The target is the TubC N-terminal docking domain-containing protein from Burkholderiales.

Target sequence: MEKLNLLRALADAGCQLAVQVPVLTGSHTVIATPEQALRLLQDKQEAYGELMGLNRTDYIEWLTSQGSVYCSATTQKGYRCRNTIVSATFLEPSAWKTTCETGGYCAMHAG

Starting nanobody, numbered sequentially along the chain: QWQLVESGGGLVQAGGSLRLSCTASGRTFSSYMSGWYRQTAGNEREWVAFITNDYYTIYADSVKGRFTISRDNAKNTVYLQMNSLKPEDTAVYYCARFYIDRARREIYRYWGQGTPVTVSS

Predicted starting complex, target first:
Amino acid sequence: MEKLNLLRALADAGCQLAVQVPVLTGSHTVIATPEQALRLLQDKQEAYGELMGLNRTDYIEWLTSQGSVYCSATTQKGYRCRNTIVSATFLEPSAWKTTCETGGYCAMHAG
Amino acid sequence: QWQLVESGGGLVQAGGSLRLSCTASGRTFSSYMSGWYRQTAGNEREWVAFITNDYYTIYADSVKGRFTISRDNAKNTVYLQMNSLKPEDTAVYYCARFYIDRARREIYRYWGQGTPVTVSS
């Protein structure tokens, strides 16, 4: 409550709340709202995700998979194939999310 | 050809500490991301901790507050400090490195051989 009012007052006075968001090649600077800046103090991954257009879980997966999406095929043992979908590596967040939702196949299982 | 070599595993009592090291031999690269993973028999490998090229760190919820990943680029080494160890932390721990080729926009992935950690109750 008190922290959010201070952040809002700073923004109203013309301060921009710049945040360095970890991405695949380093960091991106994004201007956060006071609410987003407060969330950064509470849960960094949730706030970073929000600033990149991803929920907390997706942001973590996007970062730790290096923007890769795995093949939709199932192995004989019942595990998901661990190869990446053709050309689905190093993707930007929105493309990565769309590809995850759509699915696809690696070179071994395509076609 | 170069390799990732993990060390620092072993047997420890619950509540104790261990420090794992992951050193790349052969070549030296400064632009990489790295992670620690663990695996118990009959289960898939589980992500534990991750560190980016710019030293941003992130942890699985099960280890947050107890484990710390760090890196020393001069020694080409990534560390996992494990405190307040629990029996459920018993696993083989693997390090991974993800090297960035910015010119080609490619990521190359390498894995260590693993180091066993046993936490007795």

All structures and binding outcomes described here are computational predictions rather than measurements.

## Variant 1

For F50R+I58V, the predicted result is a large loss of binding relative to the starting design, which serves as the first baseline. There, binder F50 rests against target L63 and T64, and binder I58 against target Q45 and I60. The variant cannot be placed reliably, perhaps because arginine brings a charge to a largely nonpolar patch.

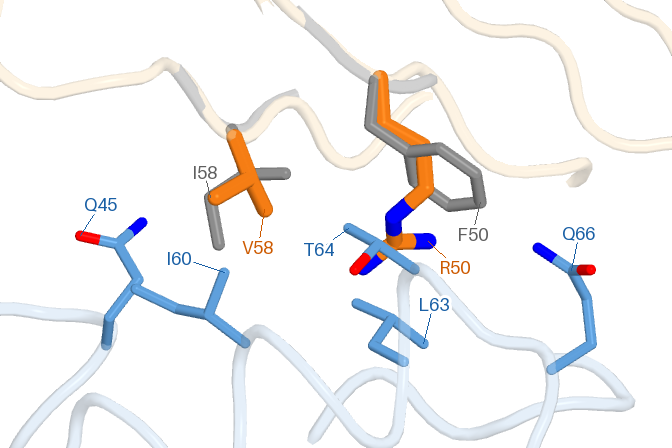
F50R+I58V overlaid on the baseline pose, with old side chains gray, new ones orange, and target Q45, I60, L63, T64 and Q66 blue. Throughout, dashed lines are the polar contacts of just the one model drawn; only those that persist from model to model count as bonds in the text.

## Variant 2

D54S+F98S is predicted to leave the binder about as potent as the baseline, which is retained. Binder S54 only grazes target G26, but S98 replaces the ring's packing against target Q66 with a hydrogen bond. Binder R109 trades its bonds to target Q66 and S68 for one to Y70, so gains and losses may cancel.

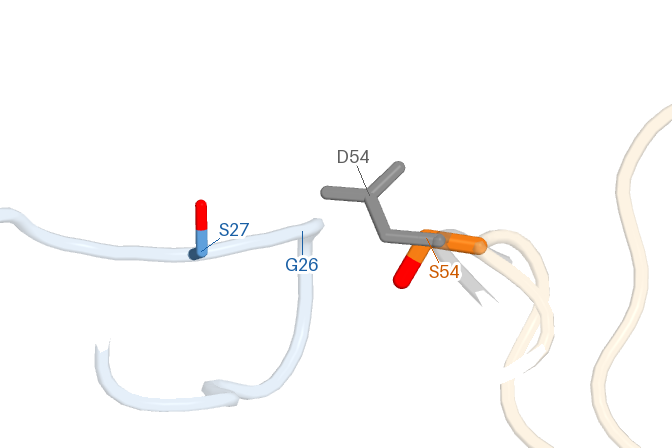
D54S beside target G26 and S27.

## Variant 3

Owing to F50Y+D54E, the modelled complex weakens sharply. No dependable pose emerges, although both replacements are conservative. The added hydroxyl may be hard to accommodate against target L63 and T64, or the longer acid may fit poorly beside target G26.

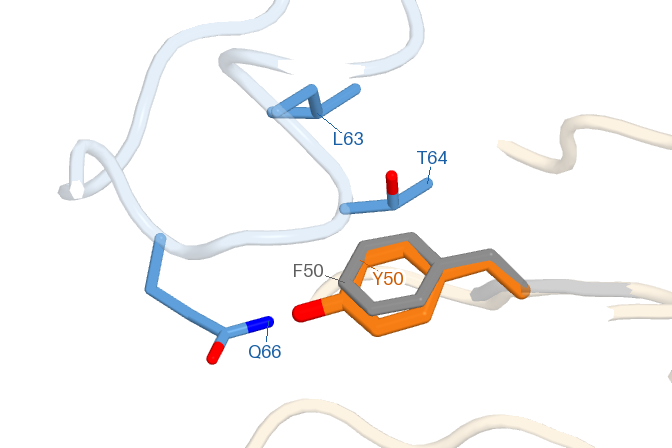
F50Y overlaid on the baseline pose, near target L63, T64 and Q66.

## Variant 4

Computed binding for F50L+T52W+D54N+I107D shows a loss relative to the baseline. The new contacts are uncertain. Tryptophan could crowd the site where binder T52 meets target L63, while aspartate puts a charge where binder I107 lies against target Q66 and F90.

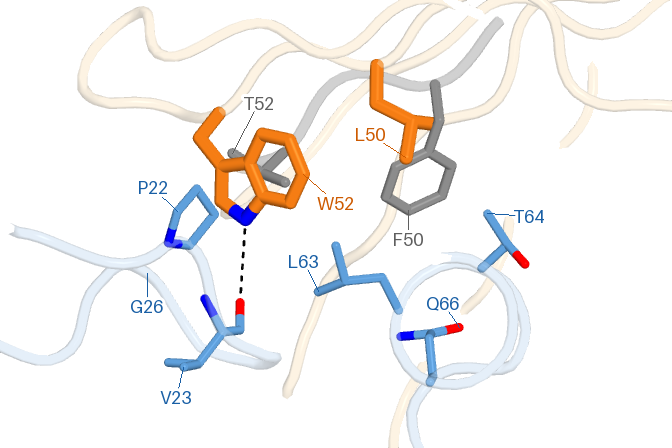
F50L+T52W among target P22, V23, G26, L63, T64 and Q66.

## Variant 5

F50M+R109G is expected to render the binder far less potent than the baseline. Methionine removes the ring facing target L63 and T64, and glycine cannot reproduce the hydrogen bonds from binder R109 to target Q66, S68 and the S65 backbone. Either loss could explain the lack of a reliable pose.

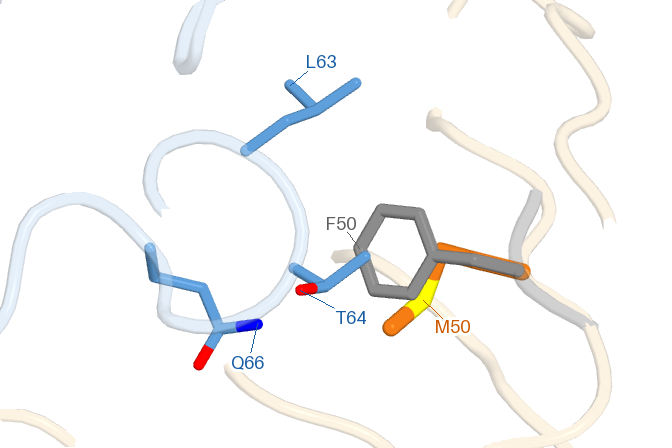
F50M superimposed on the baseline pose, with target L63, T64 and Q66.

## Variant 6

With F29S+D54G+F98Y+I107V, the predicted complex weakens. The binder shifts: G54 loses target G26, and Y98 leaves target Q66 to brush T64. Binder R109 also gives up its bonds to target S65 and Q66. These losses seem likelier causes than binder V107, which keeps target Q66 and F90, or position 29, which has no steady contact in either form.

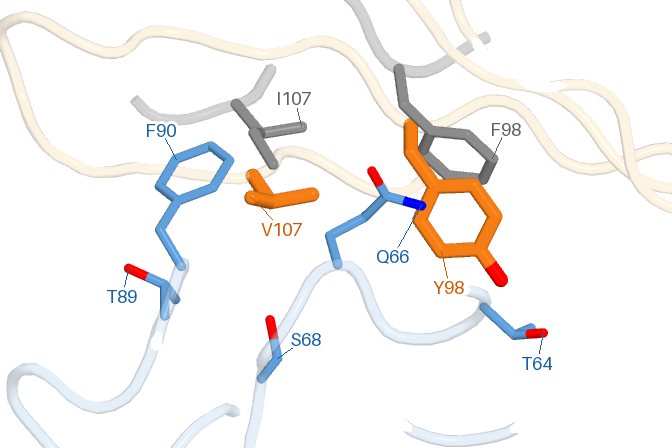
F98Y+I107V with target T64, Q66, S68, T89 and F90.

## Variant 7

When F50H+D54F+F98W+R109F is examined, the result is a large predicted loss of binding against the baseline. Its placement is unresolved. Plausibly, phenylalanine at binder 109 forfeits arginine's hydrogen bonds, while histidine at binder 50 offers target L63 a more polar partner.

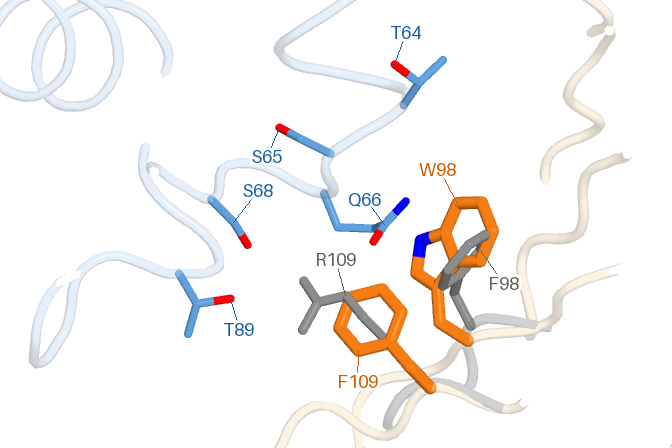
F98W+R109F overlaid on the baseline pose, near target T64, S65, Q66, S68 and T89.

## Variant 8

T57H+R102Y leaves predicted potency about equal to the baseline and is not carried forward. Binder position 57 makes no lasting contact before or after. Binder Y102 loses arginine's hydrogen bond to the target T25 backbone but lies against both T25 and F90, apparently an even exchange.

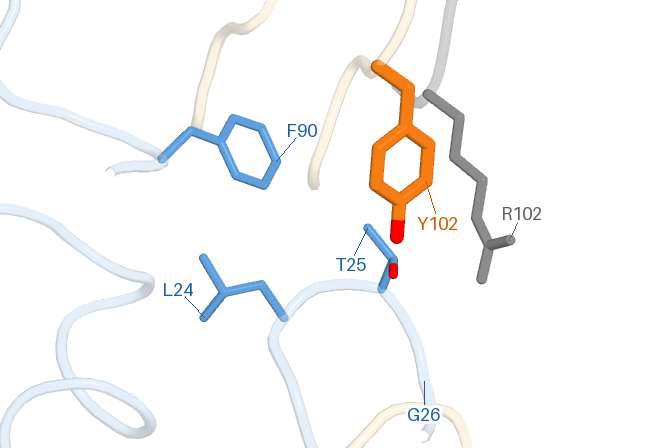
R102Y beside target L24, T25, G26 and F90.

## Variant 9

Owing to R102N+R105K, the modelled complex strengthens, and this variant becomes the baseline. Binder N102 still meets target T25, though without the backbone hydrogen bond, and binder K105 rests on target F90 as arginine does. These contacts do not explain the gain.

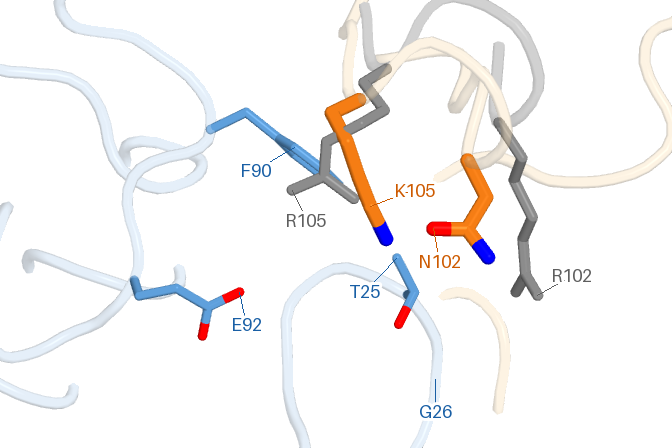
R102N+R105K with target T25, G26, F90 and E92.

## Variant 10

For F50M+F98E, computed binding falls far below the new baseline. The binder loses the aromatic rings facing target L63, T64 and Q66, and no trustworthy pose remains. Lost packing and the cost of burying glutamate are both plausible causes.

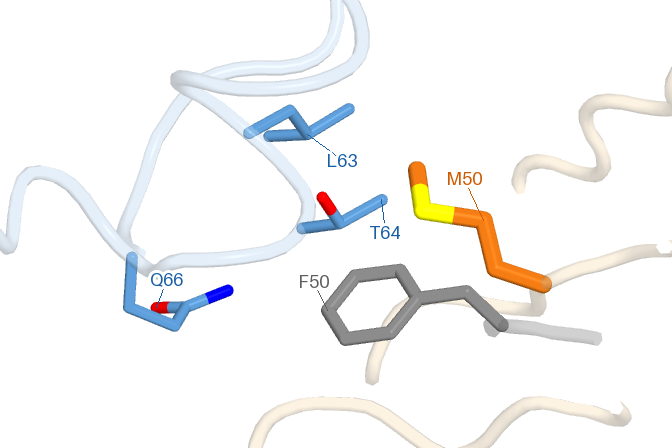
F50M near target L63, T64 and Q66.

## Variant 11

M33S+N53S is predicted to make the binder more potent, and both replacements join the baseline. Binder M33 lies against target L24 and Q66, whereas S33 hydrogen-bonds to Q66, suggesting that a small hydroxyl suits this amide. Binder position 53 stays marginal, skimming target T25 and now G26. Elsewhere, binder F50 exchanges target L63 for Q66, and binder R109 settles against target Y70.

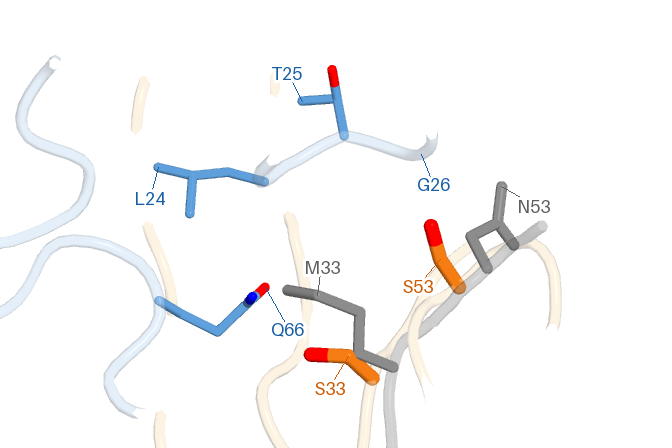
M33S+N53S beside target L24, T25, G26 and Q66.

## Variant 12

With S53F+F98L, the computed complex weakens greatly. The variant has no reliable pose to interpret. Phenylalanine may be too bulky beside target T25 and G26, or leucine may cover target Q66 less well than the flat ring of binder F98.

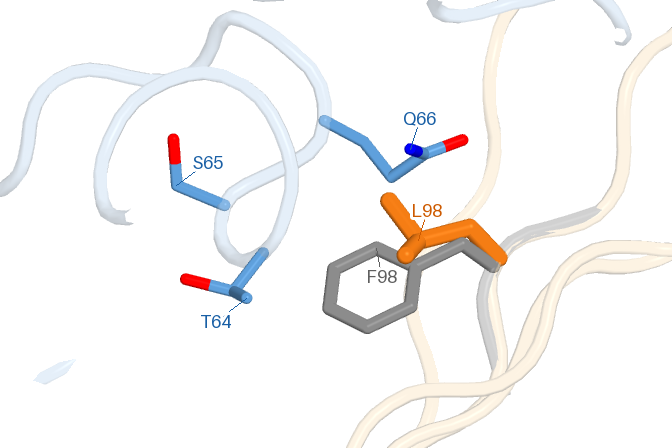
F98L laid over the baseline pose, with target T64, S65 and Q66.

## Variant 13

The predicted result for S33Y+Y56V is a loss of binding relative to the baseline. Binder Y33 reaches target V23, L24, G26 and L63 but drops the bond to Q66. Binder V56 keeps target P22 and Y48 but loses tyrosine's bond to Q45. The pose shifts and binder E44 releases target Y79 and R80, so the new contacts seem not to repay those lost.

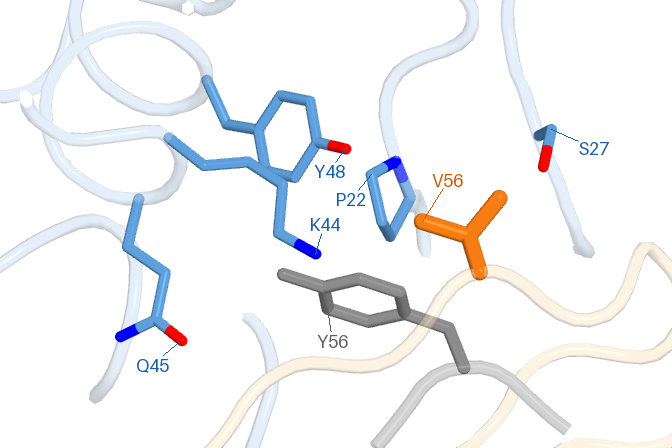
Y56V among target P22, S27, K44, Q45 and Y48.

## Variant 14

D54L+Y56R+I58L+R109W is expected to leave the binder far less potent than the baseline. Its new contacts cannot be assigned with confidence. Arginine removes the ring facing target P22 and Y48, and tryptophan probably cannot preserve the bonds from binder R109 to target Y70 and the R82 backbone.

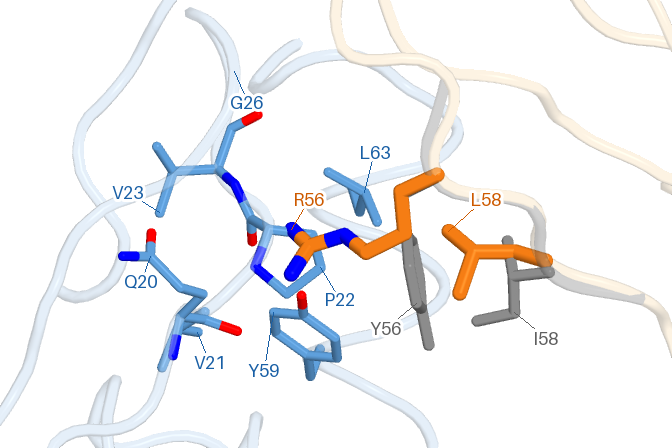
Y56R+I58L overlaid on the baseline pose, near target P22, V23, G26, Y59 and L63.

## Variant 15

Owing to N102T+I107V, the predicted complex strengthens, and the pair enters the baseline. Binder T102 loses asparagine's light contact with target T25 and F90, while binder I100 moves against T25. Binder V107 retains target Q66 and F90 and adds a hydrogen bond from its own backbone to target T89. The shorter side chain may allow a closer approach, although I107V does not form this bond in variant 6.

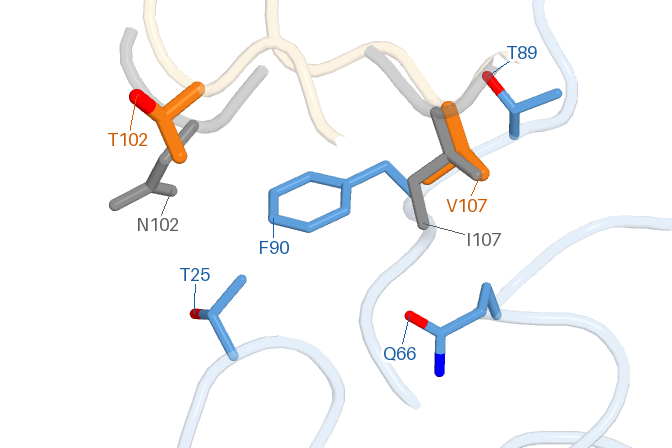
N102T+I107V with target T25, Q66, T89 and F90.

## Variant 16

Modelled binding for T52L+D54N shows a loss against the baseline. Locally little is sacrificed: binder L52 still meets target L63, and binder N54 adds a bond to the target G26 backbone. However, binder framework residues G42 and E44 lose their bonds to target Y79 and R80, which may outweigh that addition.

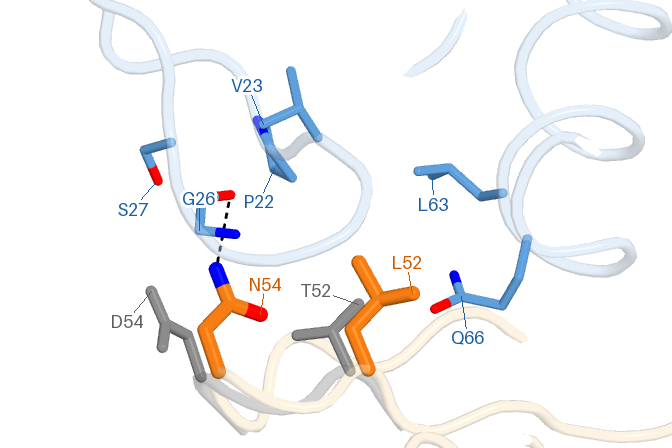
T52L+D54N among target P22, V23, G26, S27, L63 and Q66.

## Variant 17

S31N+T52A+Y99D+R109Q is predicted to render the binder more potent than the baseline, and it is kept. Binder Q109 preserves the packing and hydrogen bond with target Y70 and bonds to target S68 instead of the R82 backbone. A neutral amide may suit this site by offering hydrogen bonds without a positive charge near target R82.

Binder A52 releases target L63, which binder F50 regains, while binder positions 31 and 99 have no steady contacts before or after. The contribution of each replacement cannot be separated.

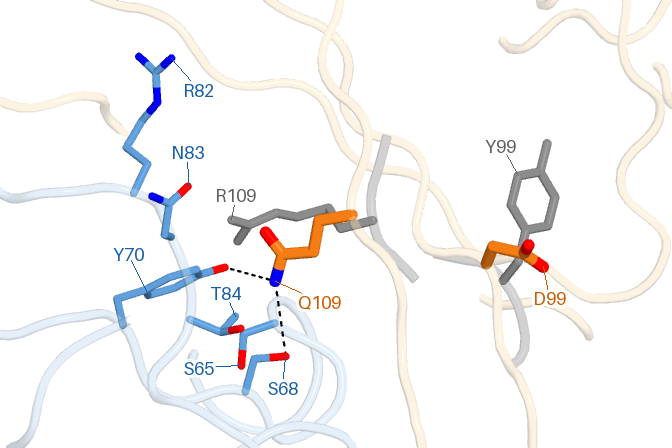
Y99D+R109Q with target S65, S68, Y70, R82, N83 and T84.

## The final design and the target's preferences

Variant 17 is the best design overall, with predicted binding far better than at the start. It carries S31N+M33S+T52A+N53S+Y99D+R102T+R105K+I107V+R109Q.

Final sequence: QWQLVESGGGLVQAGGSLRLSCTASGRTFSNYSSGWYRQTAGNEREWVAFIASDYYTIYADSVKGRFTISRDNAKNTVYLQMNSLKPEDTAVYYCARFDIDTARKEVYQYWGQGTPVTVSS

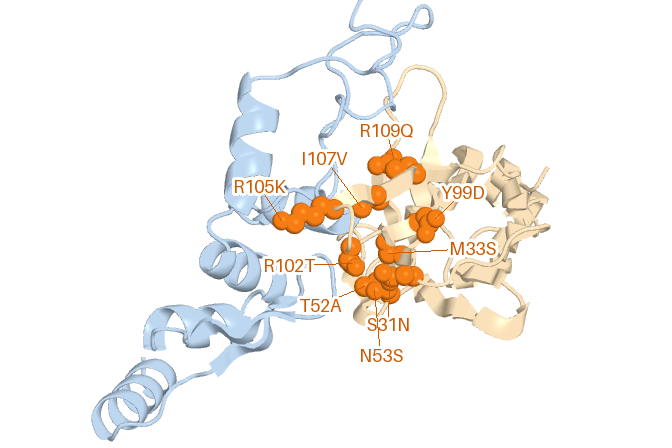
The whole final complex, with the target pale blue, the binder pale orange, and side chains that differ from the start as orange spheres.

The predictions favor an aromatic, hydrophobic core in which binder W47, F50 and I58 cover the target helix bearing I60, L63 and T64. Beside it, binder Y56 supplies a ring for target P22 and a hydrogen bond for target Q45. The framework also contributes, through binder G42 and E44 at target Y79 and R80, and a salt bridge from binder D61 to target R56.

Around target Q66, S68 and Y70, the favored designs use neutral hydrogen-bonding side chains, serine at binder 33 and glutamine at 109. Binder F98 also covers target Q66, although serine is tolerated there alongside D54S. Target F90 is met by the aliphatic portions of binder I100, K105 and V107, with the valine's backbone bonding to target T89. Small residues at binder 52, 53 and 102 accompany the gains.

Because replacements always come in groups, these preferences remain inferences. The predictions argue most consistently against replacing binder F50, since every variant that does so fares worse, even with tyrosine. They also disfavor combinations that put bulky residues at binder 33, 52 or 53, remove the ring at 56, or place glycine or an aromatic residue at 109.